# Mutating a nanobody against a bacterial methyltransferase-family domain

The starting design is a 115-residue nanobody (VHH) that sits against a bacterial methylated-DNA-[protein]-cysteine S-methyltransferase DNA binding domain-containing protein. However plausible, all structures and binding effects here are computed, not measured.

Target sequence: MAPDRHQAIIDAIRDIPEGFVRTYGDVSPGAPRLSARLLATGQVPDGLPWWRVVRADGSLAVGEEQRQRLWAEGVPFKGNKVDLEIARIPHEP

Starting design: QLQLVESGGGLVQAGGSMRLSCAASRNIGNDLIGWHRQAPGKQRELVAKIYRGTTGYADSVKGRFTISRDNTKNTVYLQMNSLKVEDTAVYYCAAYRLRSTDGYWGQGTQVTVSS

Computed backbone of the complex, before any changes:
Amino acid sequence: MAPDRHQAIIDAIRDIPEGFVRTYGDVSPGAPRLSARLLATGQVPDGLPWWRVVRADGSLAVGEEQRQRLWAEGVPFKGNKVDLEIARIPHEP
Amino acid sequence: QLQLVESGGGLVQAGGSMRLSCAASRNIGNDLIGWHRQAPGKQRELVAKIYRGTTGYADSVKGRFTISRDNTKNTVYLQMNSLKVEDTAVYYCAAYRLRSTDGYWGQGTQVTVSS
């Protein structure tokens, strides 16, 4: 994987403001599994707001810790899923 | 440095309307702007957002609240219609510049809806 693509994913995650989310596909257009793998393997800088990245349907890959962090930041939920209509911002190229 | 000042809050009877303003000390046309609210003893929640031409609303306010922007006045508005007692909260505007770890917040304006 070229360093520019990893850095673009990292930047797109870093840019997610408190109270908002992006999906794995938002931060890695065309390759949502790449962003999931980078986060799962820790190939990201310390302090990156990994909890602000959610699945395409708003469900949470990491479970209760992720839910608690998002809830504390004021992210709205519809049941167990993030309310993407209000909380999602797409990555701007 | 950005300063945000909310205004327009106050007391209103249920079923009434109110417009909040968020005045910015500089142009915020490319910032992500959110209206948040916090009722006593509850977590702060995002209720409306505007980013460039895109808006979004929490389920609890859809169809009743409208966020809008006047870039010539560096001001974002929240029009609140059909108000309910449950809308009682301190309302904050926040501005986020993408590629920044910090947001800028106003001091808040109280909205109290009486039955």

Numbering is sequential along each chain and follows no antibody scheme.

The binder gathers L32 (CDR1), L46 (framework), K49 (CDR2) and Y96 (CDR3) around target F20, and together they also cover target P17, P76, I86 and I89. Binder L46 makes a backbone-to-backbone hydrogen bond with target G74, while binder Q43 rests on target W71. Salt bridges join binder R44, R52, D59 and K62 to target E18, E92, K78 and E85, respectively.

All mutations are in the binder. Each mutant is built from, and compared with, the best design so far, called the parent sequence.

## K49V and Y96I

K49V with Y96I weakens predicted affinity. In the parent, K49 lies against target F20 and I86 and hydrogen-bonds to the target backbone at I86 and R88, while Y96 covers target P17 and F20. Valine's side chain cannot form those bonds, and isoleucine has no ring. Either loss could matter, but the mutant has no reliable pose to inspect.

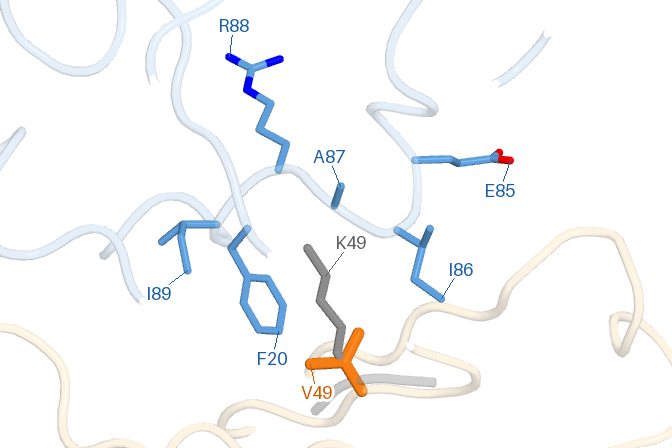
K49V near target F20, I86 and R88, with the old side chain gray, the new one orange and target residues blue. In every panel, a dashed line is a polar contact in that particular model; only those that persist from model to model count as bonds in the text.

## G53E and R99S

For G53E with R99S, the computed binding call is about unchanged from the parent sequence. Position 53 in CDR2 makes no lasting contact as either residue, and position 99 in CDR3 only grazes target D15 before and after. Both charge changes seem too peripheral to matter here, and neither is kept.

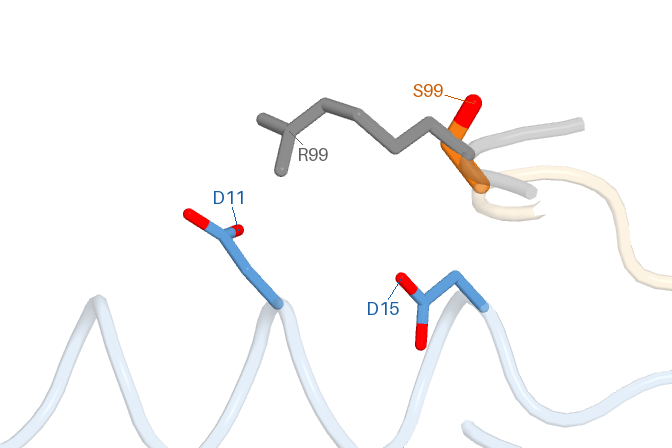
R99S beside target D11 and D15.

## K49W and A58D

The K49W/A58D mutant is expected to bind less avidly than the parent sequence. Its placement is uncertain. Tryptophan lacks the flexible, amine-tipped chain with which K49 reaches the target backbone, and D58 puts a charge where alanine brushes the nonpolar target I86. Either could account for the decline.

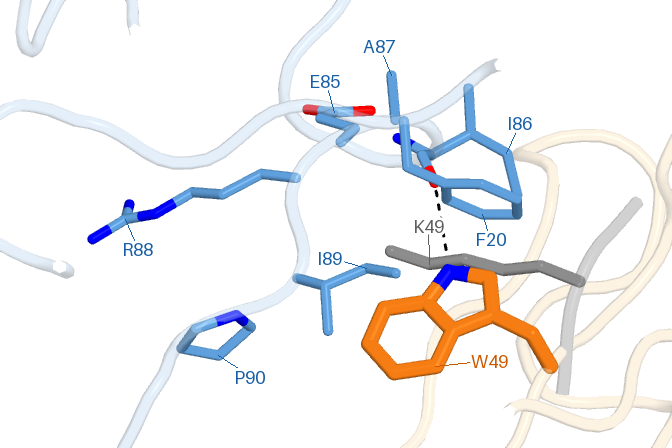
K49W among target F20, I86, R88 and P90.

## R52S and R99N

With R52S and R99N in place, the binder roughly matches the parent sequence in predicted affinity. S52 gives up the salt bridge to target E92, N99 skims target D15 as arginine does, and binder L46 loses its packing against target P76. The salt bridge therefore looks dispensable. The parent stays as it is.

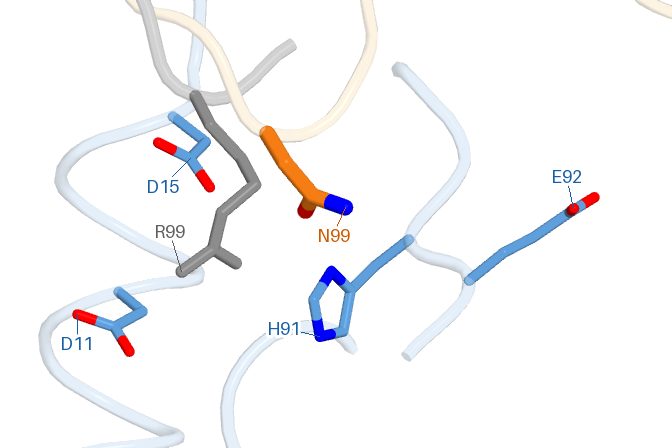
R99N with target D11, D15, H91 and E92.

## G56Y and S100R

Versus the parent sequence, the G56Y/S100R variant is predicted to be much the weaker binder. In the parent, G56 lightly touches target E85 and I86, and S100 lightly touches target D15. Both replacements are far larger and may crowd the interface, though the mutant yields no dependable pose to confirm this.

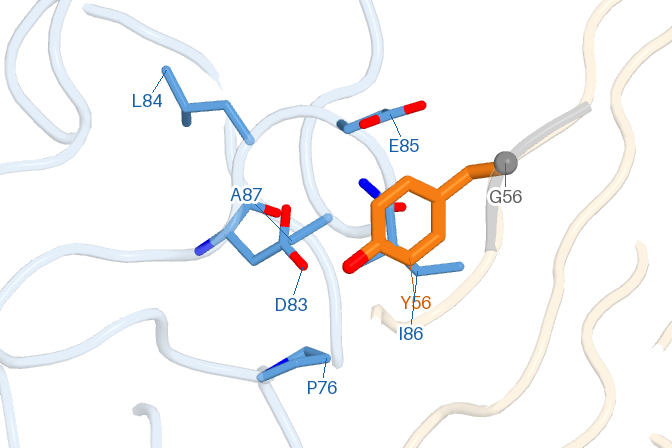
G56Y laid onto the parent's pose, near target E85, I86 and A87.

## Y57H and Y96F

Y57H with Y96F greatly improves predicted affinity. H57 remains at the fringe of target I86, F96 keeps the packing against target P17 and F20, and binder L98 gains contact with target D15. Dropping the tyrosine hydroxyl at 96 may suit that nonpolar patch, but the two effects are not separated. Both mutations enter the parent sequence.

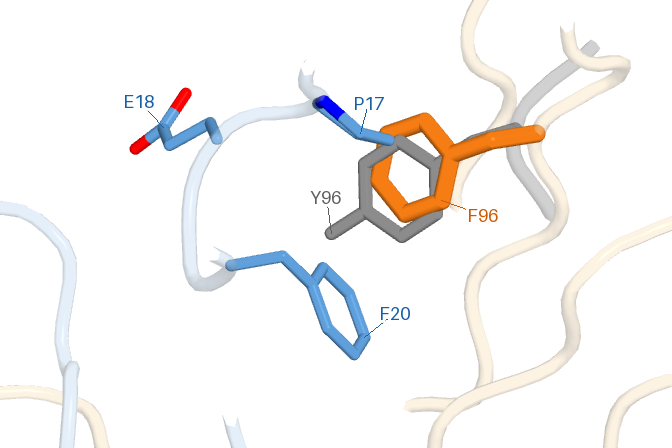
Y96F with target P17, E18 and F20.

## L98N and R99K

For L98N with R99K, the computed binding call is sharply weakened. In the parent, L98 rests on target D15 and P17, and R99 has a backbone hydrogen bond with D15. N98 scarcely reaches D15, and K99 packs there without the bond. Losing nonpolar cover over target P17 is a plausible cost, as is losing the hydrogen bond.

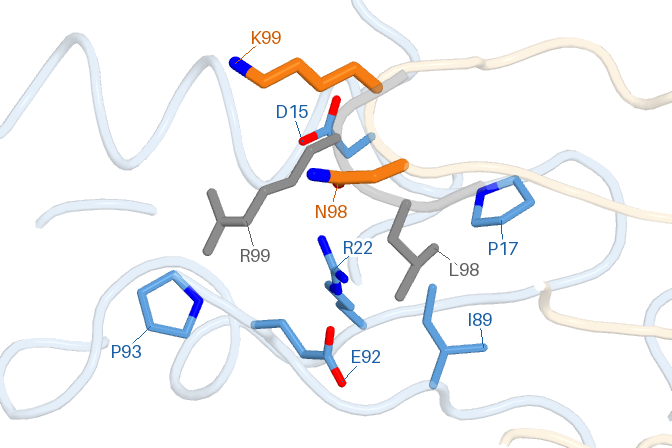
L98N and R99K with target D15, P17, I89 and E92.

## R52Y and H57Y

The R52Y/H57Y mutant is expected to bind more avidly than the parent sequence. Y52 trades the salt bridge with target E92 for packing against target P93, and aromatic rings generally sit well on proline. The restored Y57 just brushes target I86, as histidine does. Binder Q43 gains contact with target A72, while binder K49 adds packing on target P90 and a hydrogen bond to the target E85 backbone.

Both mutations carry forward. Since H57 proves unnecessary here, F96 looks the likelier source of the earlier gain.

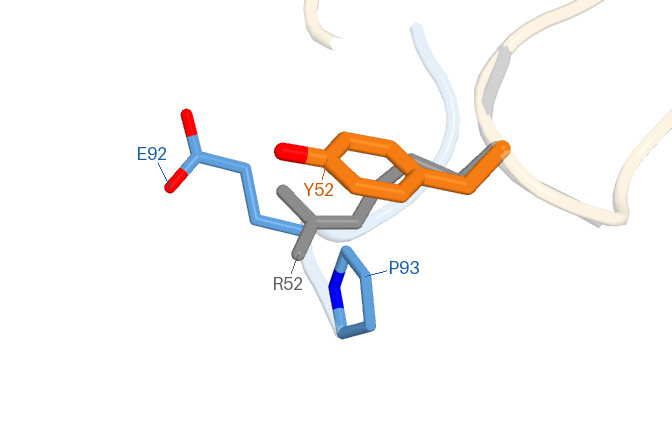
R52Y beside target E92 and P93.

## Y51Q and F96L

With Y51Q and F96L in place, the binder is predicted to fall far short of the parent sequence. Two rings go at once: Y51, which lies on target P90 and E92 and hydrogen-bonds to E92, and F96, which covers target P17 and F20. No clear pose emerges, perhaps because the smaller side chains cannot replace those flat surfaces.

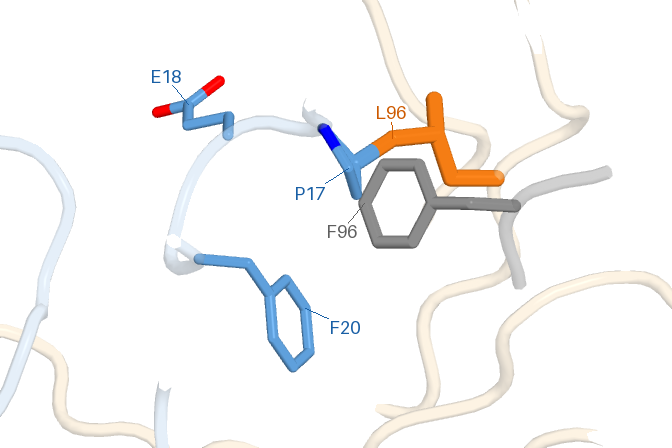
F96L with target P17, E18 and F20.

## L98I and R99L

Versus the parent sequence, the L98I/R99L variant is modelled as a far weaker binder. L98 contacts target D15, P17 and I89, whereas I98 meets target E92 instead. L99 also lies against E92, without arginine's salt bridge to it or the backbone hydrogen bond with D15. Binder Q43 loses its hold on target A72, and binder K49 its bond to target E85. Exchanging these contacts for nonpolar groups beside an acid looks a poor trade.

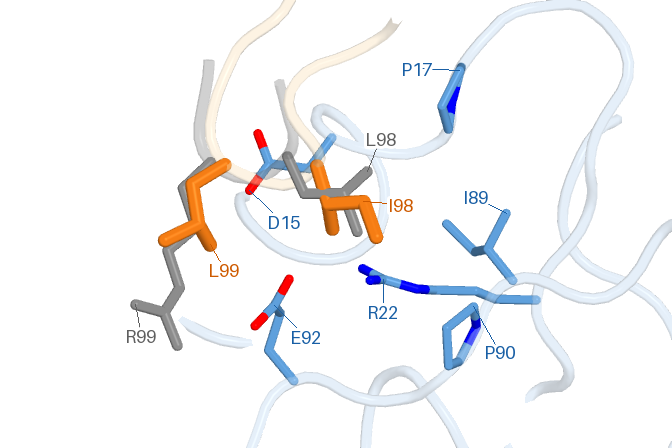
L98I and R99L with target D15, P17, I89 and E92.

## Y51G and S100Y

Y51G with S100Y severely weakens predicted affinity. G51 keeps none of tyrosine's contacts with target P90 and E92, and Y100 finds no steady partner where serine grazes target D15. Binder K49 also loses target E85 and P90, and binder Q43 stops packing against target A72. The ring at 51 may help seat the wider interface, although S100Y could contribute to the loss.

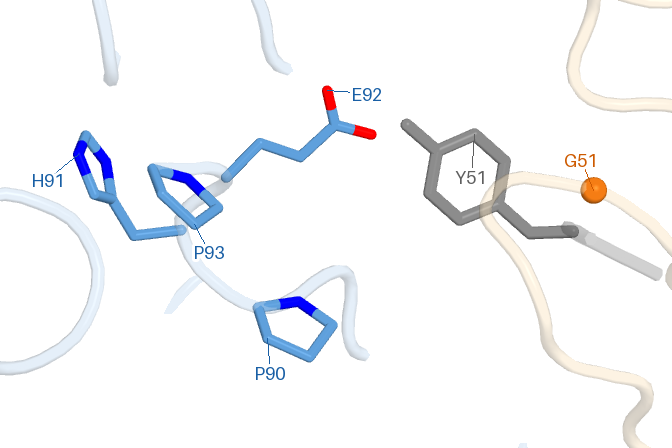
Y51G beside target P90, H91, E92 and P93.

## L32N and G56E

For L32N with G56E, the computed binding call is greatly weakened. The mutant cannot be placed with confidence. L32 normally packs against target F20 and I89, a greasy surface ill suited to asparagine. E56 adds bulk and negative charge where glycine lies near target I86 and the acidic E85, so both mutations are suspect.

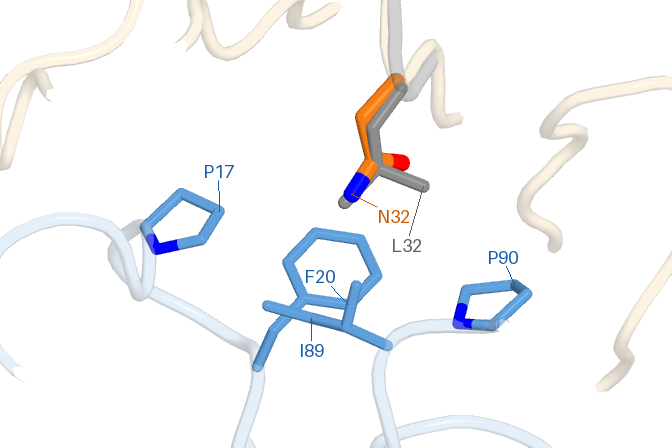
L32N laid onto the parent's pose, with target P17, F20, I89 and P90.

## G56Y and Y57V

The G56Y/Y57V mutant is expected to bind far less avidly than the parent sequence. The original residues make only glancing contact, G56 with target E85 and I86 and Y57 with I86, yet the mutant has no trustworthy pose. Lost contacts explain little here. As with the earlier mutations at 56, there may be no room for a side chain.

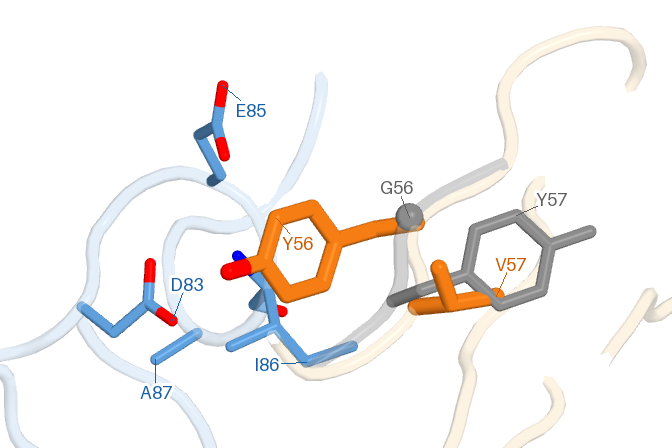
G56Y and Y57V laid onto the parent's pose, near target D83, E85, I86 and A87.

## Y52R, F96Y and L98F

With Y52R, F96Y and L98F in place, the binder is predicted to underperform the parent sequence by a wide margin. R52 loses target P93 without regaining its salt bridge. Y96 still covers target P17 and F20, but F98 leaves target D15, P17 and I89 for E92. Binder R99 gains packing on target D15, while binder K49 and T54 lose target P90 and binder Q43 loses its bond to target A72. Blame cannot be apportioned, though asparagine, isoleucine and phenylalanine at 98 all forfeit target P17.

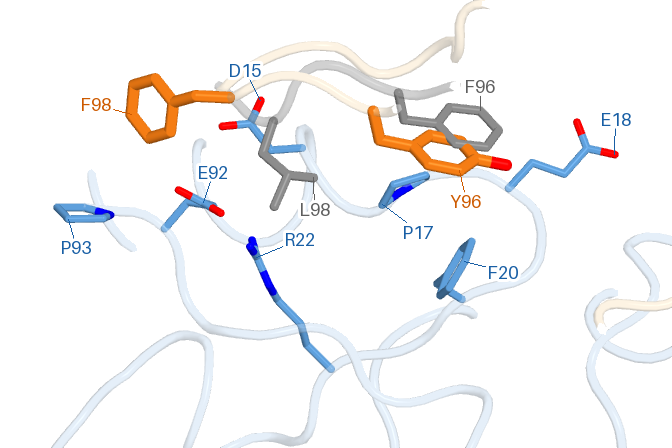
F96Y and L98F with target D15, P17, F20 and E92.

## N30T, G53E and T101S

Versus the parent sequence, the N30T/G53E/T101S variant is predicted to be the stronger binder. Positions 30 and 53 have no stable target contact before or after, and S101 only edges up to target R14 and D15, where threonine has no steady contact. The contacts do not explain the gain. All three mutations join the parent sequence.

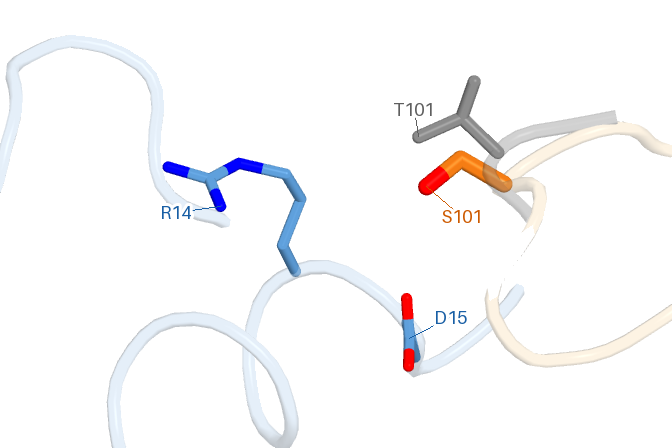
T101S beside target R14 and D15.

## G56V and F96L

G56V with F96L strongly reduces predicted affinity. Valine adds a branched side chain near target E85 and I86, and leucine removes the ring from target P17 and F20. The pose is unresolved, as in every other mutant that replaces G56 or carries L96, so either mutation may be responsible.

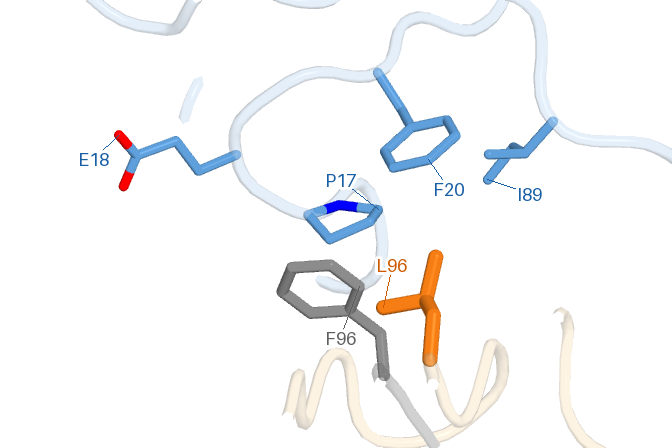
F96L with target P17, E18, F20 and I89.

## K49I, A58T and S101Q

For K49I with A58T and S101Q, the computed binding call is weakened. I49 retains packing on target F20, I86 and P90 but loses the hydrogen bonds to the target backbone at E85, I86 and R88. T58 still skims target I86, and Q101 gains packing on target R14 and D15 plus a hydrogen bond to D15. Binder R44 and Y51 lose their bonds to target E73 and E92, respectively. Together with the valine and tryptophan mutants, this suggests that nonpolar contact alone is not enough at 49.

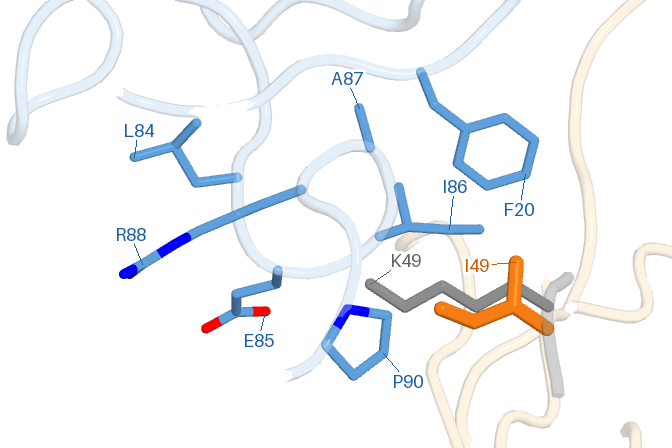
K49I among target F20, E85, I86, R88 and P90.

## The final design and what the target wants

The best design is the N30T/G53E/T101S mutant, which also inherits R52Y and Y96F. It is predicted to bind far better than the starting design, and its interface is modelled with confidence.

Final design: QLQLVESGGGLVQAGGSMRLSCAASRNIGTDLIGWHRQAPGKQRELVAKIYYETTGYADSVKGRFTISRDNTKNTVYLQMNSLKVEDTAVYYCAAFRLRSSDGYWGQGTQVTVSS

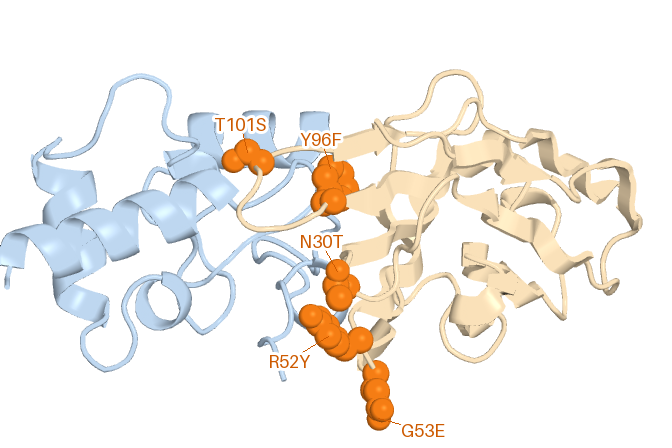
The whole final complex, with the target pale blue, the binder pale orange and side chains that differ from the start as orange spheres.

The predictions favor a nonpolar core over target P17, F20, I86 and I89, supplied by binder L32, L46, F96 and L98. Shape appears to matter as well as hydrophobicity, with phenylalanine preferred at 96 and leucine at 98. Beside this core they favor lysine at 49, whose hydrocarbon stem can pack while its amine bonds to the target backbone, and tyrosines at 51 and 52 along target P90, E92 and P93.

Polar contacts surround the core. Binder R99 engages target D15 and E92 in the final design, although replacing it is tolerated in the starting one. Binder Q43 holds target W71 and A72, and binder R44, D59 and K62 keep their salt bridges. These framework residues, like L46, are never mutated, so their value is inferred from contacts alone.

The predictions disfavor adding bulk at binder G56, putting a polar residue at 32 or 98, removing the ring at 51 or 96, and making position 49 nonpolar. Because every mutant combines mutations, each of these preferences is an inference from the overall pattern.